The target is a transposase IS200-like domain-containing protein from Myroides.

Target sequence: MNLNNKIYRSPSNRAQWWDYSNNGTYFITICTKDRINYFGTIQQEEIILSPLGHSVLKCWNNIPLYHPYVILDAFIIMPNHIHGILHINNSNTFNDNSTLKKECKVTSGSLGSIIRGFKVGVKKDAYTLNIPFFWQPRYHDHIIRTAESYIKIANYIIMNPITWKQDKFYNNL

Starting nanobody, numbered sequentially like the target: QVQLQESGGGLVQAGGSLRLSCAASGNMDYRHSGGWYRQAPGKEREFVAAIPANYQDDYADSVKGRFTISRDNAKNTVYLQMNSLKPEDTAVYYCASHPWPYWGQGTQVTVSS

In silico complex, binder last:
């Protein structure tokens, strides 16, 4: 699979499938609308964050405050997108077969709810900054199943500012 | 904000050993992941070793069996034990953190024949 072309998810909306199939390690890509460079510029192989870029960093780092079962791993902010690795270790269990009464699963446990909260936070900050910012709808996710895949993806994330001009998201505008 | 401090580099003869340390300060959580990279003159920075939170340690093929990554959670420090050093291992060695990739200043390792 090409890491830059990974597509994923139109999950079932049932709370039941979240229980154990959503635990794991996820590679996330979220893009700005039309790949506009809202988050900063790459100078000398380093991202220089704009004010909205700093908001993205803050909102990402705040994810565990709202979702304590999430562990943050490699993360990078590029001018027009972000990449991150999230470890979801939700200890909610179905051992008692309690059906679908676990409302916190539906509202706080899904990858979709985690990313939605993050995107809303950045959008709110953009409004405060008077920036007409829009996300590209949805996001891309890929579950990481092996150590080899994890290392490749983490290295891609860490090296992304160094390889920006060869990146598929690169633009000069 | 995280600050990383590499140490333990130096000059060593081929076949020798060095132990690099990467100590982290600030709001750092090295317990979840950490890694070592290196950059030889005129070359791109390359992966050396990683100690991921949820996976086995991994190594570049060129260093497997010779290098060992480890961590001391009490000291918030990641180590790279380098054995059987070769002149090809000469480089500036950097550690990088997660979740945000803060880089240290690097430590020079020079392996003479």
């Amino acid at each position: 699979m090409n890491l830059n072309n990974k597509i994923y998810r139109s999950p079932s909306n049932r709370a039941q499938w979240w229980d154990y199939s959503n635990n794991g390690t996820y590679f996330i890509t979220i893009c700005t609308k039309d790949r506009i460079n809202y988050f900063g510029t790459i100078q000398q192989e380093e991202i220089i964050l704009s004010p909205l870029g700093h908001s993205v960093l803050k909102c990402w780092n705040n994810i565990p405050l709202y979702h304590p079962y999430v562990i943050l791993d490699a993360f990078i902010i590029m001018p027009n997108h972000i990449h991150g690795i999230l470890h979801i270790n939700n200890s909610n269990t179905f051992n008692d077969n309690s059906t679908l009464k676990k409302e916190c699963k539906v509202t706080s446990g899904s990858l979709g709810s985690i990313i939605r909260g993050f995107k809303v936070g950045v959008k709110k900050d953009a409004y405060t900054l008077n920036i007409p910012f829009f996300w590209q709808p949805r996001y891309h996710d890929h579950i990481i199943r092996t150590a080899e895949s994890y290392i490749k993806i983490a290295n891609y994330i860490i090296m992304n500012p160094i390889t920006w001009k060869q990146d598929k998201f690169y633009n000069n505008l | 904000q995280v600050q990383l401090q590499e140490s333990g580099g130096g000059l060593v003869q081929a076949g020798g050993s060095l132990r690099l340390s990467c100590a982290a300060s600030g709001n750092m959580d090295y317990r979840h992941s950490g890694g070592w990279y290196r950059q030889a003159p005129g070359k791109e920075r390359e992966f050396v070793a990683a100690i991921p939170a949820n996976y086995q340690d991994d190594y570049a093929d060129s260093v497997k069996g010779r290098f060992t990554i480890s961590r001391d959670n009490a000291k918030n420090t990641v180590y790279l034990q380098m054995n059987s050093l070769k002149p090809e291992d000469t480089a500036v060695y950097y550690c990088a953190s997660h979740p945000w990739p803060y880089w240290g200043q690097g430590t020079q390792v020079t392996v003479s024949s």

All structures and outcomes here are computed predictions that no experiment has tested.

The first design combined S33A, A50M, P52G and D58K in the binder and was computed to be unfavorable relative to the start. Originally, S33 hydrogen-bonded to the target's D73, P52 rested on its Y150, and D58 lay against its I151, which A50 grazed. The variant had no reliable pose, so no single mutation could be blamed.

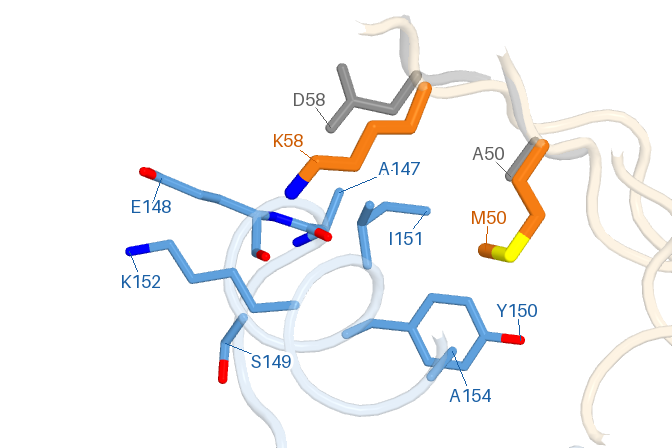
D58K and A50M are shown near the target's Y150 and I151, with old side chains gray, new ones orange and target residues blue. In every panel, a dashed line is a polar contact in that particular model; some don't hold up in repeat predictions, and the text doesn't count them.

S33A, P52F, N54L and W100V together also gave an unfavorable prediction against the start. Alanine and leucine lack the polar groups with which S33 and N54 had bonded to the target's D73 and H87. Valine is also much smaller than W100, which had covered the target's I47, L57, F75, I76 and I77. Any of these changes might have mattered, but the variant could not be placed with confidence.

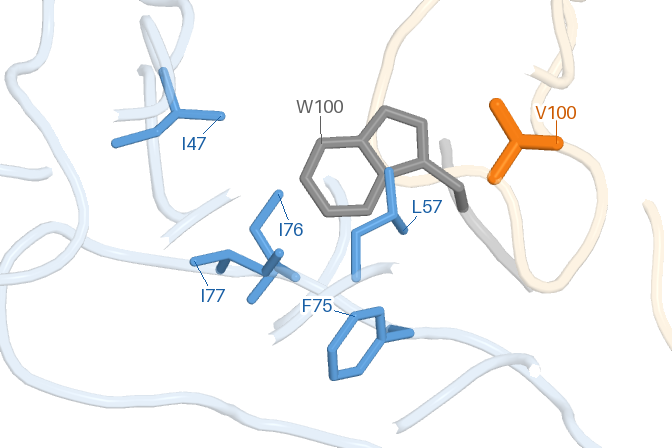
W100V is shown with the target's I47, L57, F75, I76 and I77.

D58W alone, in CDR2, was computed to be favorable and became the best design so far. The aspartate had lain against the target's I151, whereas the tryptophan spread over T146, A147 and Y150. The pose shifted, bringing the binder's F47 and A50 onto Y150 and costing Y37 its hydrogen bond to the target's N155. This largely nonpolar patch probably suited a ring better than a charge, which is costly to strip of water.

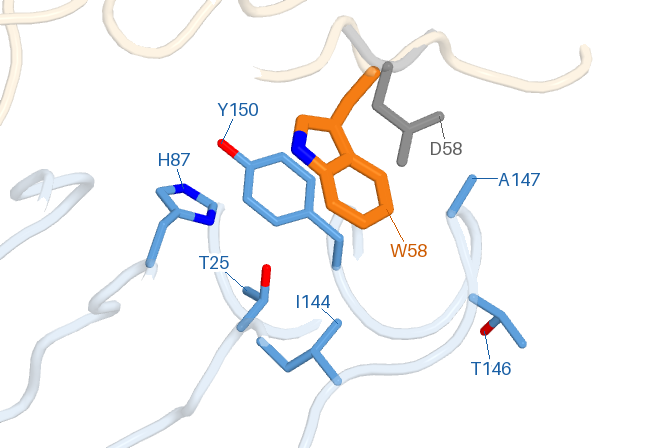
D58W is shown beside the target's T146, A147 and Y150.

Adding P101Y in CDR3 was predicted to be unfavorable. The proline had packed against the target's I76, while the tyrosine only brushed L57, F75 and I76. Nearby, the binder's H98 lost its hydrogen bond to the target's D73, and W100 left L57. The bulky ring seems to have disturbed the loop without finding a snug site.

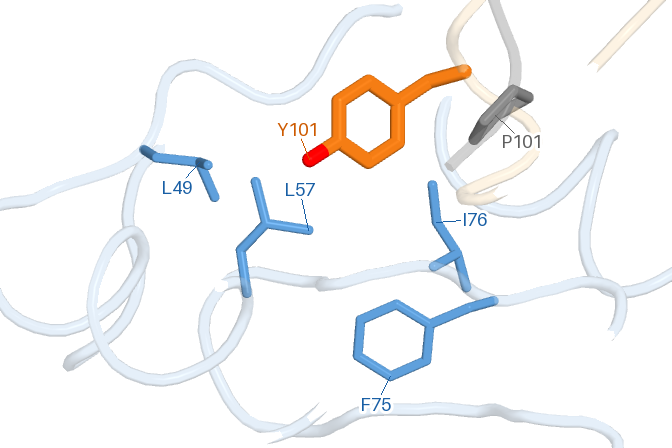
P101Y is shown near the target's L57, F75 and I76.

The next design carried Q56N, W58L, P99V and P101G. It was computed to be strongly favorable, and all four mutations were carried forward. L58 packed on the target's Y150 and I151, giving up the tryptophan's contacts with T146 and A147. V99 lay against the target's D73, replacing the proline's contact with L72 and backbone bond to F75. G101 made only glancing contacts where the proline had met I76, and position 56 had no lasting contact before or after.

In the shifted pose, the binder's S33 gained a hydrogen bond to the target's Y150, and Y37 recovered its bond to N155. Removing two prolines may have let CDR3 settle differently, although no mutation could be credited alone.

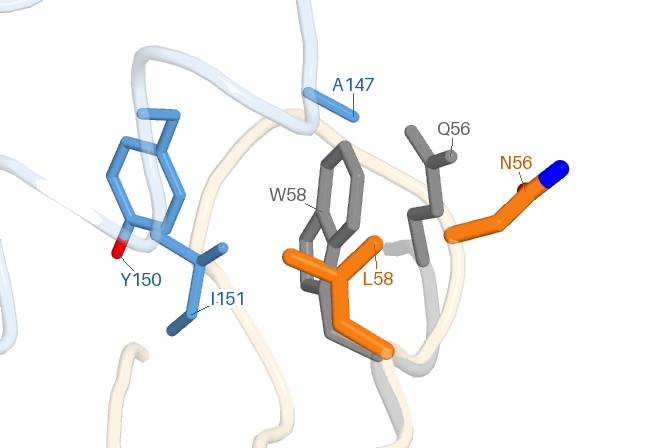
W58L and Q56N are shown with the target's A147, Y150 and I151.

The computed effect of N54T was unfavorable. Threonine kept the asparagine's packing on the target's H87, added a hydrogen bond to it and reached I71, but the binder's Y55 lost the target's A147. The branched side chain may have nudged its neighbor out of place, and the extra bond did not make a better design.

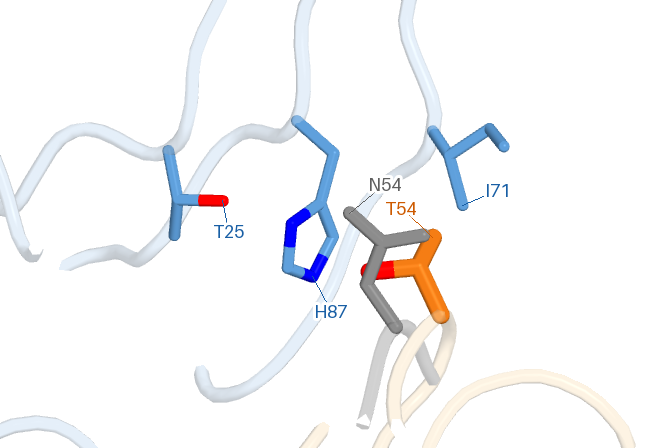
N54T is shown with the target's T25, I71 and H87.

Y55K, next door in CDR2, was likewise computed to be unfavorable. The tyrosine had lain on the target's A147 and Y150, whereas lysine packed on H87 instead. The binder's Y37 also lost the target's M159. A flexible, charged chain was probably a poor substitute for a flat ring on this surface.

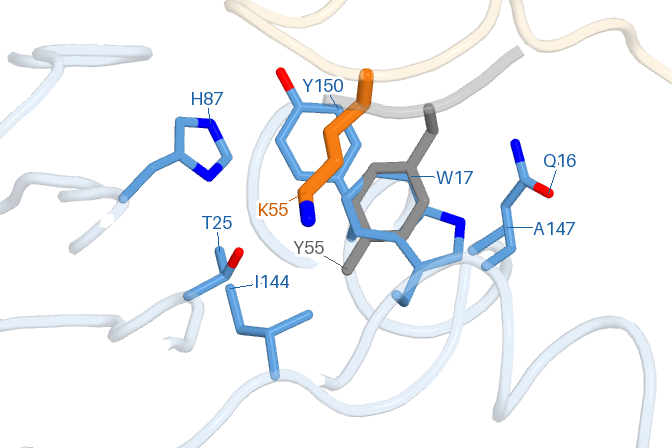
Y55K is shown with the target's H87, A147 and Y150.

With L58I, the prediction was essentially neutral, and leucine stayed. Both isomers packed on the target's Y150 and I151, although the binder's W103 lost a hydrogen bond to the backbone of the target's I158. Nonpolar character seemed to matter more here than the position of the branch.

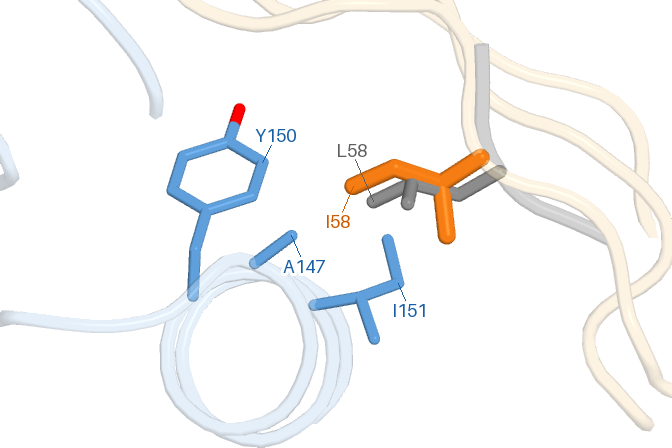
L58I is shown with the target's A147, Y150 and I151.

Combining S33D, L58D, S97D and G101N was computed to be strongly unfavorable. D33 kept the serine's bond to the target's Y150 but lost the one to D73, placing two negative charges close together. D58 touched the target's I151 but no longer Y150, while positions 97 and 101 stayed at the fringe. The pose shifted, and the binder's Y37 left the target's I158. Charge repulsion and poorer nonpolar packing were plausible causes, though neither was isolated.

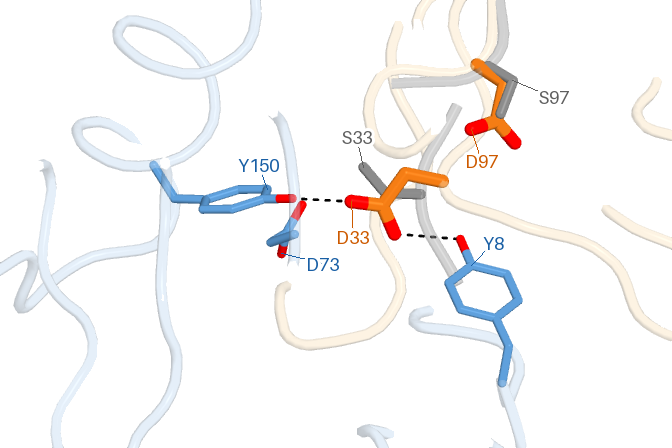
S33D and S97D are shown with the target's Y8, D73 and Y150.

Y55R came out as unfavorable in the computation. Arginine hydrogen-bonded to the target's T25 and H87 but abandoned the tyrosine's packing on A147 and Y150. The binder's framework residues Y37, F47 and W103 each lost an interaction too. As with lysine, new contacts around H87 apparently could not make up for the ring.

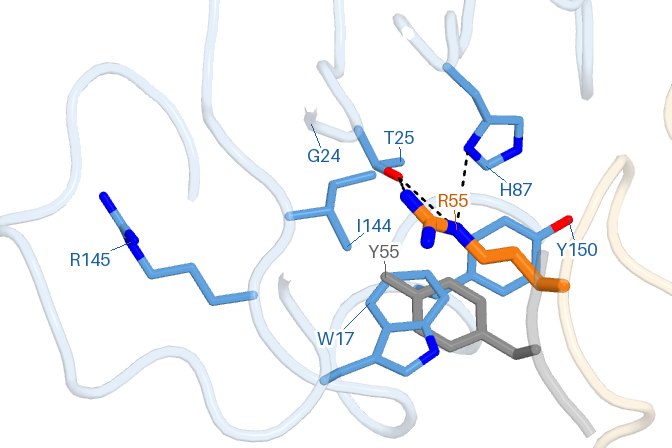
Y55R is shown with the target's T25, H87 and Y150.

Y102V, at the end of CDR3, was computed to be favorable and joined the best design so far. The tyrosine had only skimmed the target's L57 and I158, and valine skimmed I158 alone. These faint contacts did not explain the gain.

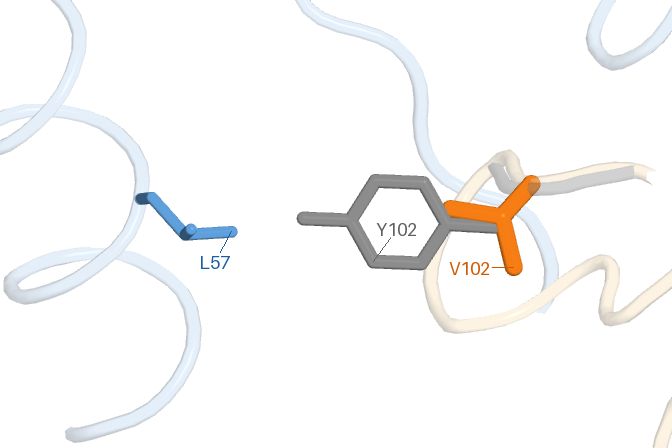
Y102V is shown near the target's L57.

For P52R, the predicted outcome was unfavorable. Arginine packed on the target's Y150 as proline had, but the binder's Y37, F47 and N54 lost their packing on the target's M159, N155 and H87, respectively. The compact, rigid proline may have helped hold CDR2 in a shape that seated the rest of the binder.

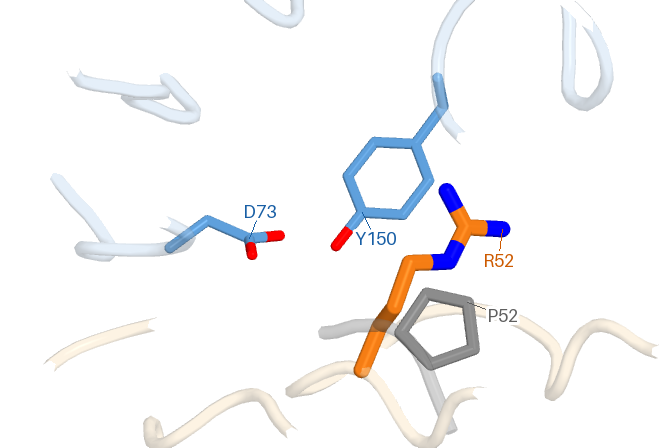
P52R is shown with the target's D73 and Y150.

A design with R31N, A53G, N54A and V99A was computed to be strongly unfavorable. Position 31 still had no stable contact. G53 exchanged the alanine's light contacts for a backbone hydrogen bond to the target's R14, A54 stayed on H87, and A99 only grazed D73, where valine had packed. The pose shifted, and the binder's Y37 and W103 lost interactions with the target's M159 and I158. Trimming several side chains at once may have loosened the fit.

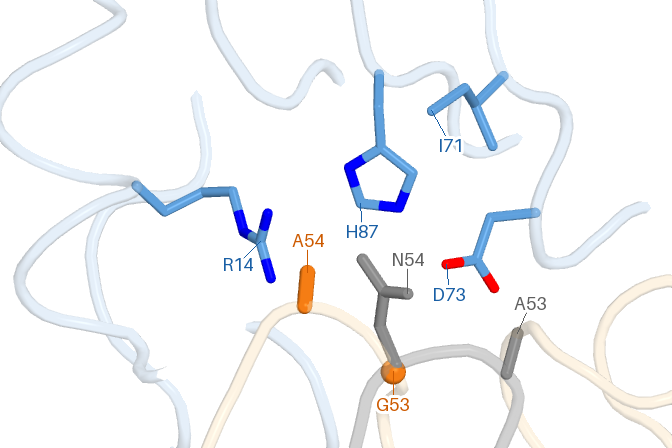
N54A and A53G are shown with the target's R14, I71, D73 and H87.

A53R, A96M, V99L and V102Y were together predicted to be highly unfavorable. Previously, A53 had sat lightly near the target's D73 and H87, A96 had packed on I158, and V99 on D73. Every mutation added bulk, and V102Y undid an earlier gain. Crowding was possible, but there was no trustworthy pose in which to check it.

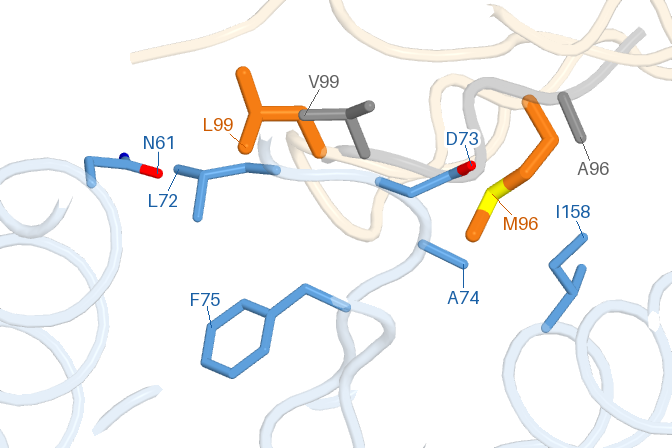
V99L and A96M are shown near the target's D73, F75 and I158.

The set H32W, N54D, Y55R and A96D was computed to be very unfavorable. The binder took a different pose, in which positions 54, 55 and 96 lost their hold on the target's H87, A147, Y150 and I158. W32 brushed the target's I71 and L72, where histidine had made no steady contact. Introducing three charges at packing positions may have made the original site unattractive.

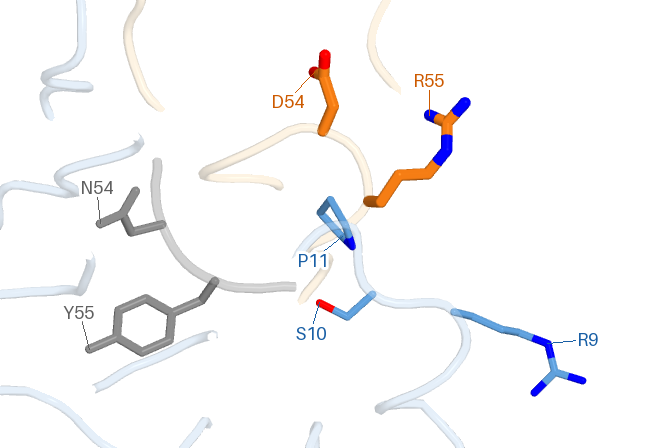
Y55R and N54D are shown with the target's R9, S10 and P11.

The best design overall carried Q56N, D58L, P99V, P101G and Y102V. It was computed to be strongly favorable relative to the start, with a confidently predicted interface.

Final sequence: QVQLQESGGGLVQAGGSLRLSCAASGNMDYRHSGGWYRQAPGKEREFVAAIPANYNDLYADSVKGRFTISRDNAKNTVYLQMNSLKPEDTAVYYCASHVWGVWGQGTQVTVSS

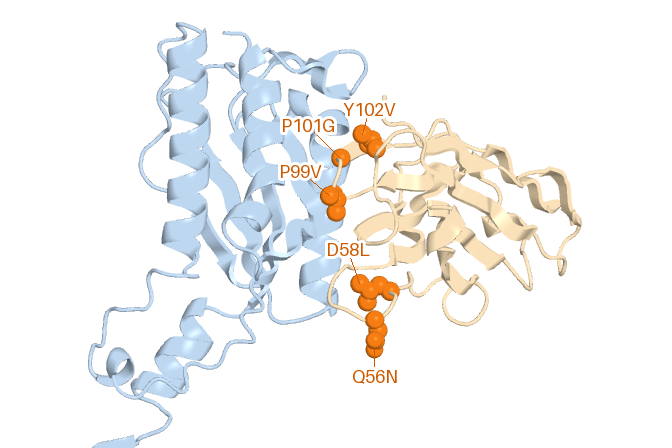
The final complex is shown with the target pale blue, the binder pale orange and the side chains that differ from the start as orange spheres.

The predictions favor a binder that covers the target's helix from A147 to I162 with mostly nonpolar side chains. Around the target's A147, Y150 and I151, they favor proline at binder position 52, tyrosine at 55 and leucine or isoleucine at 58. Farther along, the binder's Y37, R45, F47, A96 and W103 together cover the target's N155, I158, M159 and I162, with Y37 and W103 supplying hydrogen bonds. Most of these were never varied, so their support comes from modelled contacts alone.

Along the target's strands, the preferred design has a small, neutral S33 bonding to D73 and to the nearby Y150, N54 against H87, H98 pairing with the backbone of F75, and V99 on D73. Its CDR3 continues with W100 on the target's N61, then small residues at 101 and 102. The predictions argue against long, positively charged side chains at binder positions 52 and 55, threonine at 54, and tyrosine at 101 or 102. Less certainly, they discourage aspartate facing the target's D73 or its nonpolar helix surface. An added hydrogen bond was no predicted improvement when existing packing was lost with it.